The surface covered by the antibody Fv in this study was a patch of strands and loops on a DUF2584 domain-containing protein from Bacillaceae, where charged side chains lay beside aliphatic ones and exposed backbone.

Target sequence: MPMTMQANLVTTGREKRLEGNVFEVSLDGYMLFILDHPVPVQKKENSSPVGKAVIKELTWKEDTTHLVYELIDLHSVN

Starting Fv: VH: QITLKESGPTLVKPTQTLTLTCTFSGFSPSTKLYSDSWIRQPPGKALEWLASIFKSDKKLYNPSLKSRLTVTKDTSKNQVVLTMTNMDPVDTATYYCARDDGGDLSYWGQGTLVTVSS VL: DIQMTQSPSSLSTSVGDRVTITCRASQWIGEFLAWYQQKPGKAPKLLIYDADKLQSGVASRFSGSGSGTDFTFTISSLQPEDVATYFCQQDLYYPLTFGQGTKLEIK

Predicted starting complex, target first:
């Protein structure tokens, strides 16, 4: 079963705010993200990022990747 | 149908602590995620977000005012309480509570004008 | 923090006219933008969310458009009851921030 390392998080507009700047999203397929490593996040493949996602939780189940992530500003380095 | 009402003093003196209560009525128990916010508006000026409290009890504060603000909730009384210390005349504003139940601030109280004056 | 700048600060026009108000974000916010109406002495009322989606119960003469940093709010045909101040607000990041408002009056 191939997994792909993702350079960006494309949410496809499925993101939901959990609390503060923490969001959840469920995406089709198995995608690989590194926990606690910022990746650019955007709604659409061809749009600009709205920030960086710091992945807090990652779950693979039933050909789905479930993420909980904190959204931080693109200009925020830490 | 959810309705919100702010209550508390309308006149406070400089250095005093302001306590405002937002009371929710007409809502049913919810399984949805939500947050409640305090937002103020000085006369003739823009809205300023002060604090939010989420269903989970997570709390966020405006960074410029964080040392002065405390937000709490009492689910049994359907209330959210804002405390703001060391009031100053520049804090004179109408204070609103509002609820976001799925995207944006869909429900607002009518607001209460708080005047800070000697 | 994301700064929201509205234009114009005030606008006076006639019943039946098309009204356009703009809002600019200090950084790219995608579609995370809302528009509110505030009548004198009243709380704000949500009109538009996600930049272009009409809130339930809001008249169809109100609309929004834009993405990224530049957003437009439109009243297709001004009615007397539309006299109010209109605010944009970004809801991408906490702290939440609002535009300074546009005061709309009828000549």
């Amino acid at each position: 079963m191939p997994m792909t390392m993702q350079a960006n998080l494309v949410t496809t507009g499925r993101e939901k705010r959990l609390e503060g700047n923490v969001f959840e999203v469920s995406l089709d397929g198995y995608m690989l993200f590194i926990l606690d490593h910022p990746v650019p996040v955007q709604k659409k493949e061809n749009s600009s990022p709205v920030g960086k996602a710091v992945i807090k939780e990652l779950t693979w189940k039933e050909d789905t990747t479930h993420l909980v992530y904190e959204l931080i500003d693109l200009h925020s380095v830490n | 149908q959810i309705t919100l009402k702010e209550s508390g003093p309308t006149l406070v003196k400089p250095t005093q602590t302001l306590t405002l209560t937002c009371t929710f009525s007409g809502f049913s128990p919810s399984t949805k995620l939500y947050s409640d916010s305090w937002i103020r508006q000085p006369p003739g000026k823009a809205l300023e977000w002060l604090a939010s409290i989420f269903k989970s009890d997570k709390k966020l504060y405006n960074p410029s005012l964080k040392s002065r603000l405390t937000v709490t909730k009492d689910t049994s009384k359907n209330q959210v309480v804002l405390t703001m210390t060391n009031m100053d005349p520049v804090d004179t504003a109408t204070y609103y509570c509002a609820r976001d139940d799925g995207g944006d601030l869909s429900y607002w109280g009518q607001g209460t004008l708080v005047t800070v004056s000697s | 923090d994301i700064q929201m700048t509205q234009s114009p600060s005030s606008l006076s026009t006639s019943v039946g006219d098309r009204v356009t108000i703009t809002c600019r974000a200090s950084q790219w916010i995608g579609e995370f933008l809302a528009w509110y109406q505030q009548k004198p002495g009243k709380a704000p009322k949500l009109l538009i969310y996600d930049a272009d989606k009409l809130q339930s119960g809001v008249a169809s003469r109100f609309s929004g458009s834009g993405s990224g940093t530049d957003f437009t709010f439109t009243i297709s045909s001004l009615q007397p009851e539309d006299v109010a101040t209109y605010f944009c607000q970004q809801d991408l990041y906490y702290p939440l921030t609002f535009g300074q408002g546009t005061k709309l009056e009828i000549k």

All structures and effects on binding were computed by a predictive model, and none was measured. Residues are numbered sequentially along each chain, not by an antibody scheme. Binder residues carry the prefix VH or VL, and those without one belong to the target. Each round altered the incumbent, the best design so far, and was judged against it.

The first round combined VL F32V and VL Y94L. The phenylalanine had rested against K43, while the tyrosine lay across R17, G20 and N21 and bonded to N21 through its own backbone. Predicted affinity decreased sharply, and the variant could not be placed reliably on the target. Aliphatic side chains may have covered less than the rings had, though neither substitution was tested alone.

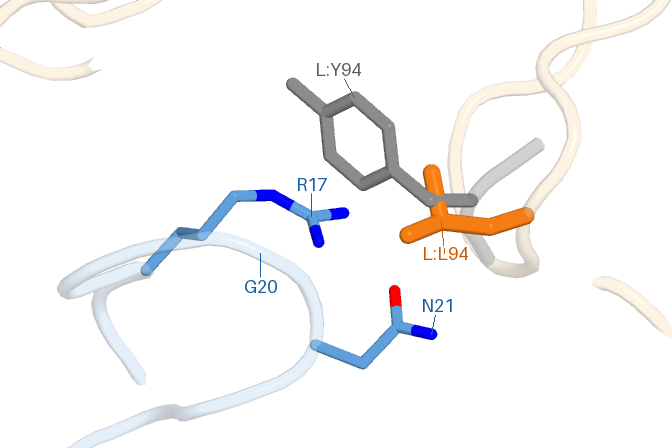
VL Y94L is laid onto the earlier pose, with the old side chain gray, the new one orange, and target residues R17, G20 and N21 blue. The close-ups each come from a single predicted structure, whose polar contacts are dashed; a bond that most other predictions lack is treated as absent in the text.

Round two made VL Y93N, replacing a tyrosine that contacted L71, I72 and D73 and hydrogen-bonded to the backbone of V50 and I72. The variant was expected to be a far weaker binder. No trustworthy pose emerged, but asparagine was probably too short and polar to cover the same stretch of strand.

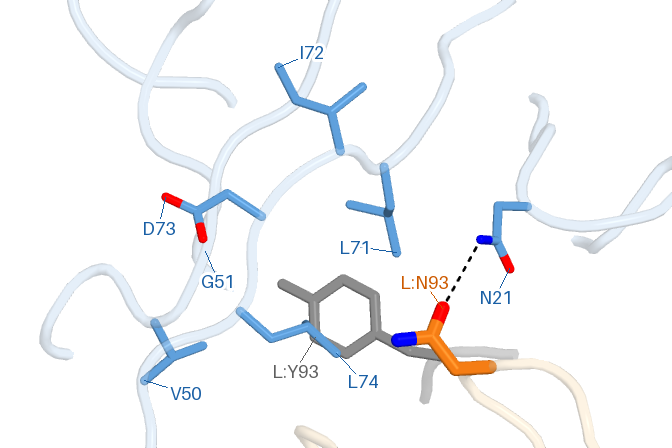
VL Y93N is shown with target residues including V50, L71, I72 and D73.

In round three, VH F54T removed a CDR-H2 ring that lay over E19 and G20. This was predicted to destabilize the complex severely, and its geometry became uncertain. Glycine leaves its backbone open to a flat ring, a contact that the small, branched threonine presumably could not reproduce.

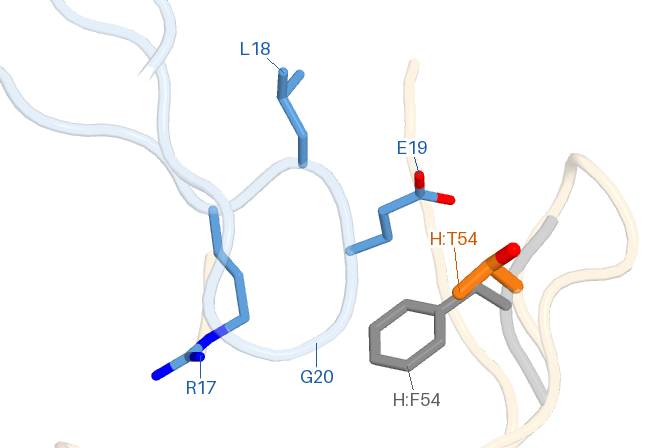
VH F54T appears beside R17, L18, E19 and G20.

Round four paired VL W28V with VL L92E. The tryptophan had touched S48 and V50, and the leucine had met V50 and L71 while its backbone bonded to R17. Predicted affinity fell steeply, with no dependable structure to inspect. Losing a large ring and bringing a carboxylate toward nonpolar side chains were both plausible costs.

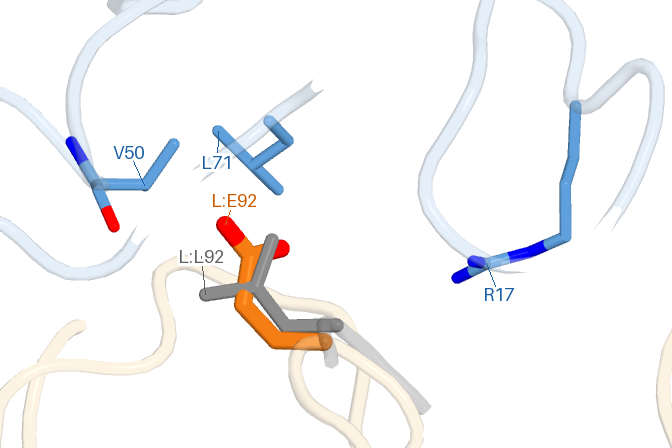
VL L92E is superimposed on the earlier pose near R17, V50 and L71.

Round five introduced VL F32H and VL Y94H, in place of the rings that met K43 and the R17, G20 and N21 cluster, respectively. A much weaker binder was expected, and its placement was unresolved. Histidine is aromatic but smaller and more polar, so aromaticity alone seemed insufficient at one or both sites.

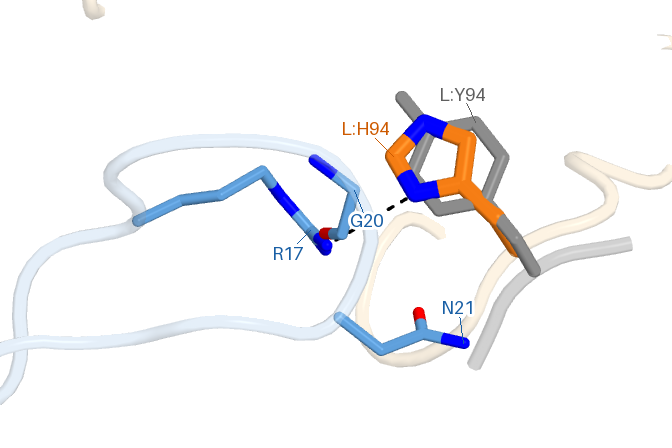
VL Y94H is drawn with R17, G20 and N21.

In round six, VH L60R replaced a leucine lying against G20, and VL E31D shortened a glutamate that only grazed K43. Together they were predicted to destabilize the complex greatly. No reliable contacts were available to explain this, and the cost of the long, charged arginine could not be separated from that of the shorter acid.

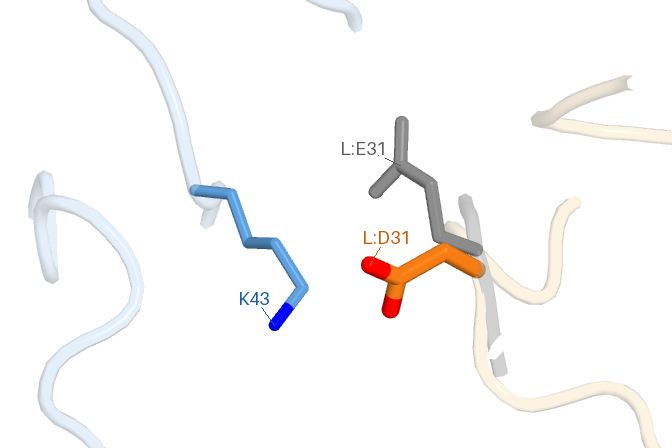
VL E31D is overlaid on the earlier pose next to K43.

Round seven made VL W28D and VL L92D, removing side chains that shared V50 and reached S48 and L71, respectively. Predicted affinity decreased, though less drastically than in round four. Two acids probably suited this largely nonpolar patch poorly, but with the pose again uncertain, the milder penalty went unexplained.

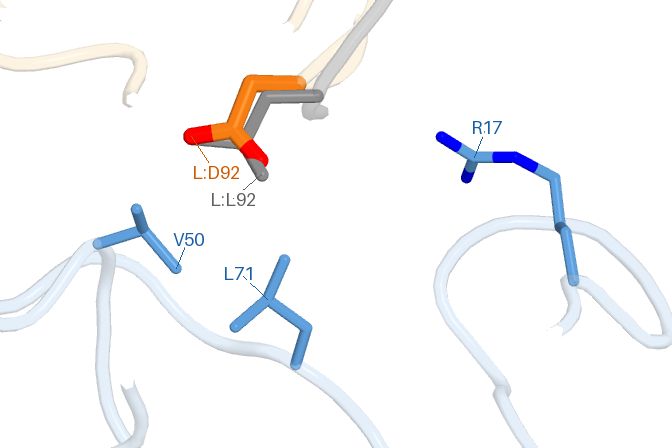
VL L92D is placed on the earlier pose among R17, V50 and L71.

Round eight tested VL F32R alone, exchanging the ring that leaned on K43 for a long, basic side chain. Predicted affinity increased, and the variant became the incumbent. The arginine lay near the like-charged R17, hardly an advantage in itself, but the pose had shifted. VL S26 and VL W28 now formed backbone-to-backbone hydrogen bonds with V77 and H75, respectively, and VL Q27 met S76. These gains apparently outweighed the loss of contacts from VL W28 to S48 and from VL L92 and VL Y93 to V50.

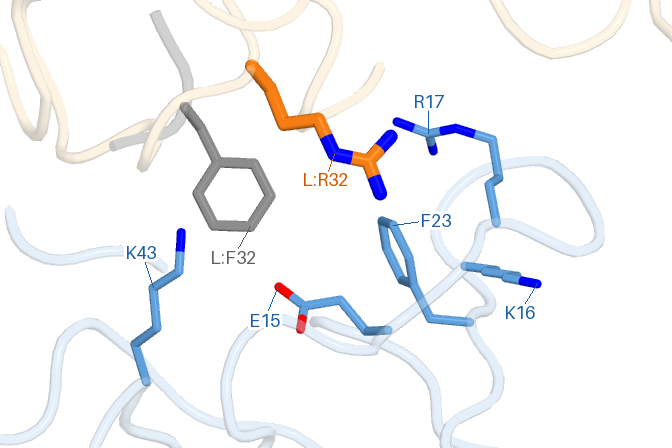
VL F32R is shown amid E15, K16, R17, F23 and K43.

In round nine, VH F54L replaced the ring over E19 and G20. The result was expected to be a far weaker binder than the new incumbent, and it had no well-defined pose. Since hydrophobic leucine, like threonine, could not stand in for phenylalanine, the site appeared to need a broad, flat side chain.

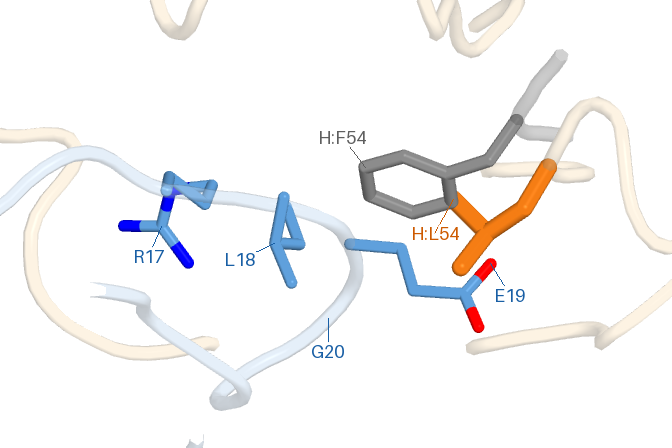
VH F54L is seen against the segment from R17 to G20.

Round ten repeated VL Y93N in the shifted pose, where the tyrosine touched N21, L71, I72 and L74 and bonded to the I72 backbone. Predicted affinity again dropped steeply. Asparagine kept only N21 and L74. Elsewhere, VL E31 traded its salt bridge with K43 for one with R14, VL R32 bonded to the E15 backbone, and VH L60 and VL Q27 each lost a contact. The new bonds evidently did not repay the lost hold on L71 and I72.

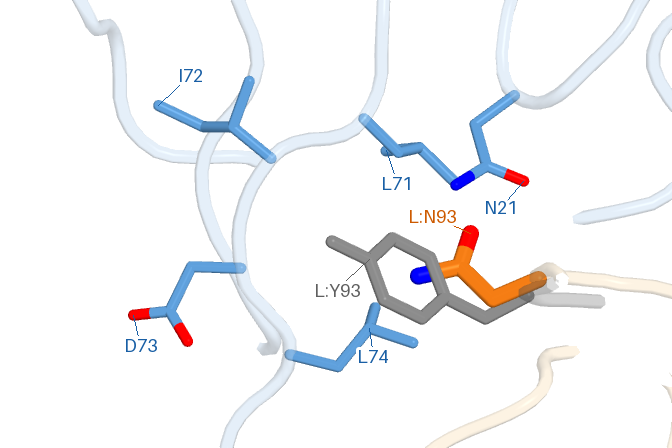
VL Y93N is pictured with N21 and the strand from L71 to L74.

Round eleven joined VH L33I, at a leucine touching L18, with VH F54Y, at the ring covering E19 and G20. The pair was predicted to stabilize the complex, and both were carried forward. Isoleucine still met L18. Tyrosine kept the ring's contacts, hydrogen-bonded to the G20 backbone and reached R17, which VL Y94 released. The added hydroxyl offered a likely benefit, although this round alone could not divide the credit.

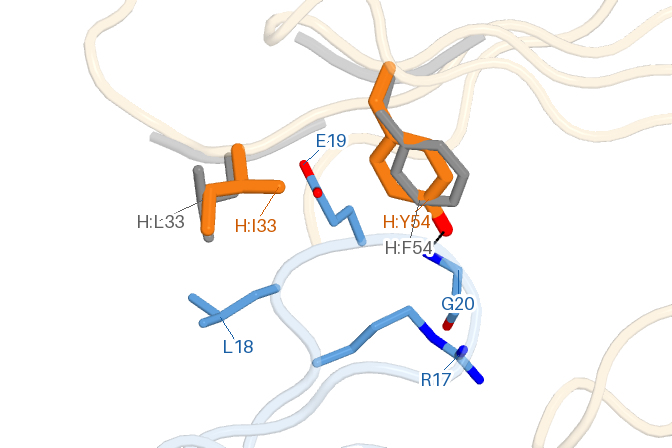
VH F54Y and VH L33I appear with R17, L18, E19 and G20.

In round twelve, VL Y94N replaced the tyrosine that rested on G20 and N21 and bonded to N21 through its backbone. A large decrease in predicted affinity followed. Asparagine preserved that bond and added one to the G20 backbone, but the packing vanished, as did the bond from VL W28 to H75 and the salt bridge from VL E31 to K43. The ring's breadth seemed to matter more than an extra polar contact, consistent with the leucine and histidine variants.

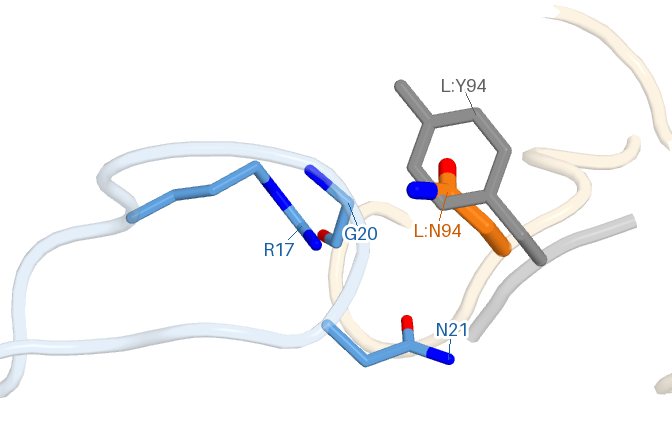
VL Y94N is displayed alongside R17, G20 and N21.

Round thirteen combined VH Y54F, removing the hydroxyl from the ring that met R17, E19 and G20, with VH K58N, shortening a lysine that lay along E19. The variant was expected to be a much weaker binder. Both new residues touched only E19, while VH L60 left G20 and VL Q27 left L74. Losing the bond to the G20 backbone was a plausible cause, but the lysine substitution may also have contributed.

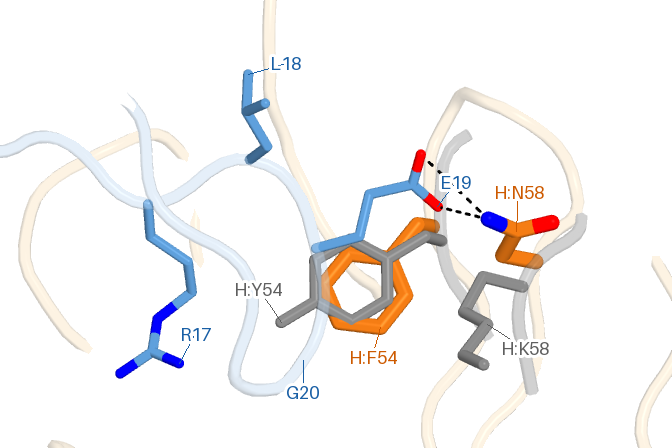
VH Y54F and VH K58N are drawn beside the stretch from R17 to G20.

Round fourteen made VL Q27L in CDR-L1, where glutamine had contacted L74 and H75. Predicted affinity rose, and this design took over as the incumbent. Leucine retained both neighbors and added S76, although VL S26 and VL T69 lost their contacts with V77. A nonpolar side chain probably suited a position that now served mainly for packing.

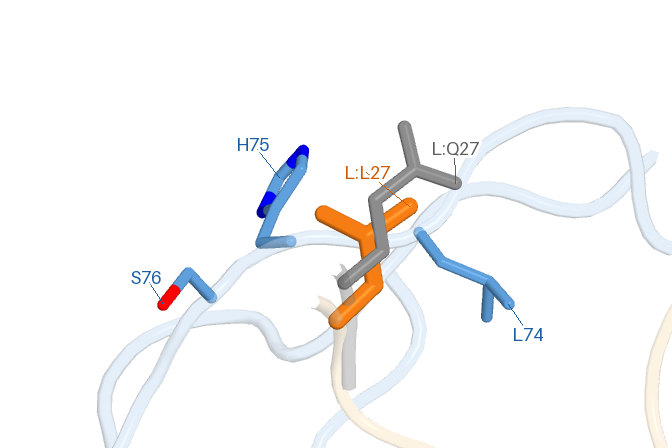
VL Q27L is shown next to L74, H75 and S76.

In round fifteen, VH I33L restored the original CDR-H1 residue where isoleucine had pressed against L18. The reversal was predicted to destabilize the complex, so isoleucine stayed. Leucine only brushed R17 and L18, and VL R32 lost contact with F23. Because the two side chains are isomers, the difference probably lay in shape, with branching near the backbone fitting better in this setting.

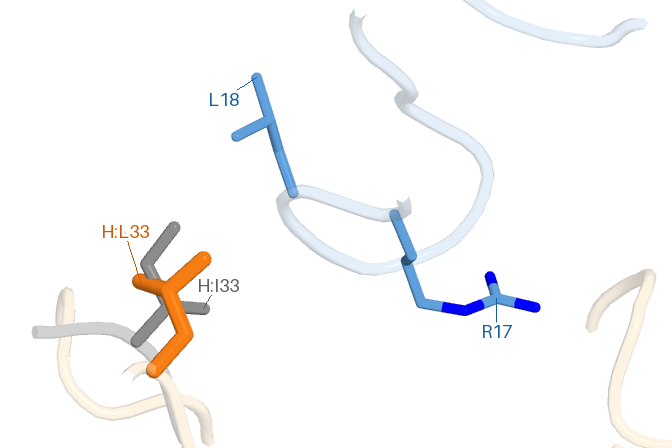
VH I33L is viewed with R17 and L18.

Round sixteen paired VH G103D, at a CDR-H3 glycine with no persistent target contact, with VL L92D, at a leucine that lay against F23, L71 and L74. Predicted affinity decreased greatly. VH D103 found no lasting partner. VL D92 kept its backbone bond to R17 and formed a salt bridge with K43, but gave up the nonpolar contacts and approached the like-charged E15. VL R32 also neared K43 and VL Y93 lost I72, though VL Y94 regained R17. Abandoning the hydrophobic patch was the likelier cause, but an indirect cost of replacing the glycine could not be excluded.

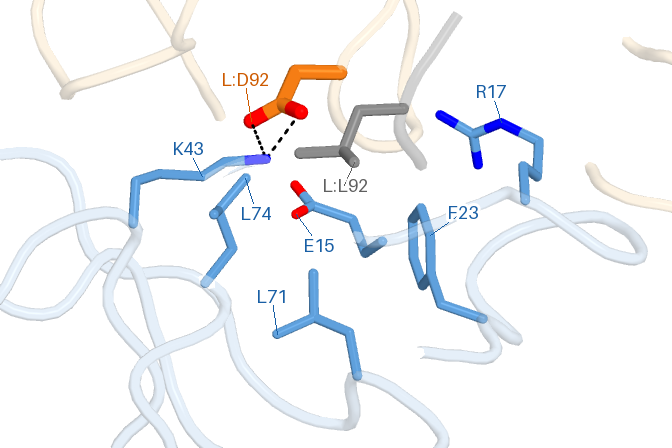
VL L92D is set among E15, R17, F23, K43, L71 and L74.

The best design overall was the incumbent from round fourteen, which carried VH L33I, VH F54Y, VL Q27L and VL F32R. Its interface was modelled with confidence, and it was expected to be a far stronger binder than the starting Fv.

Final Fv: VH: QITLKESGPTLVKPTQTLTLTCTFSGFSPSTKIYSDSWIRQPPGKALEWLASIYKSDKKLYNPSLKSRLTVTKDTSKNQVVLTMTNMDPVDTATYYCARDDGGDLSYWGQGTLVTVSS VL: DIQMTQSPSSLSTSVGDRVTITCRASLWIGERLAWYQQKPGKAPKLLIYDADKLQSGVASRFSGSGSGTDFTFTISSLQPEDVATYFCQQDLYYPLTFGQGTKLEIK

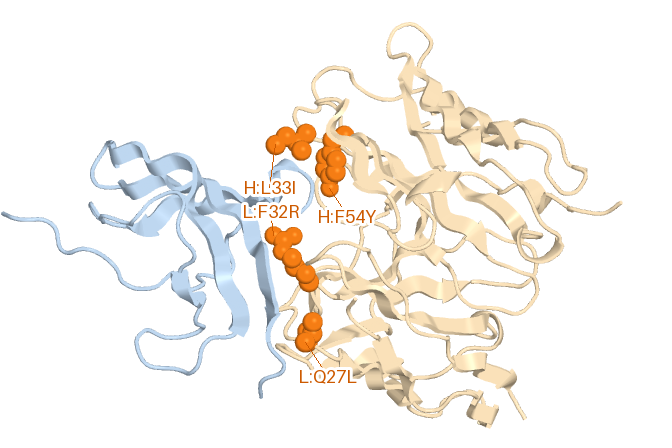
The whole final complex is shown with the target pale blue, the binder pale orange, and the side chains that differ from the start as orange spheres.

Taken together, the predictions favored a binder that covered the segment from R17 to N21 with broad rings and bonded to its backbone. That meant tyrosines at VH 54 and VL 94, supported by isoleucine at VH 33 against L18 and by the retained contacts of VH S56 and VH K58 with E19, VH L60 with G20, and VL D91 with R17. The nonpolar surface of F23, L71, I72 and L74 was best served by leucine at VL 92 and tyrosine at VL 93, with leucine at VL 27 and tryptophan at VL 28 extending the interface past H75. Arginine was favored at VL 32, where in the final model it bonded to the E15 backbone and lay against F23 despite the nearby R17.

The predictions disfavored smaller replacements for the rings at VH 54, VL 93 and VL 94. They also disfavored every variant that put an acid at VL 92 or removed VL W28, although those substitutions were only tested in pairs. On this surface, the exchange to avoid was giving up broad packing for a new hydrogen bond or salt bridge.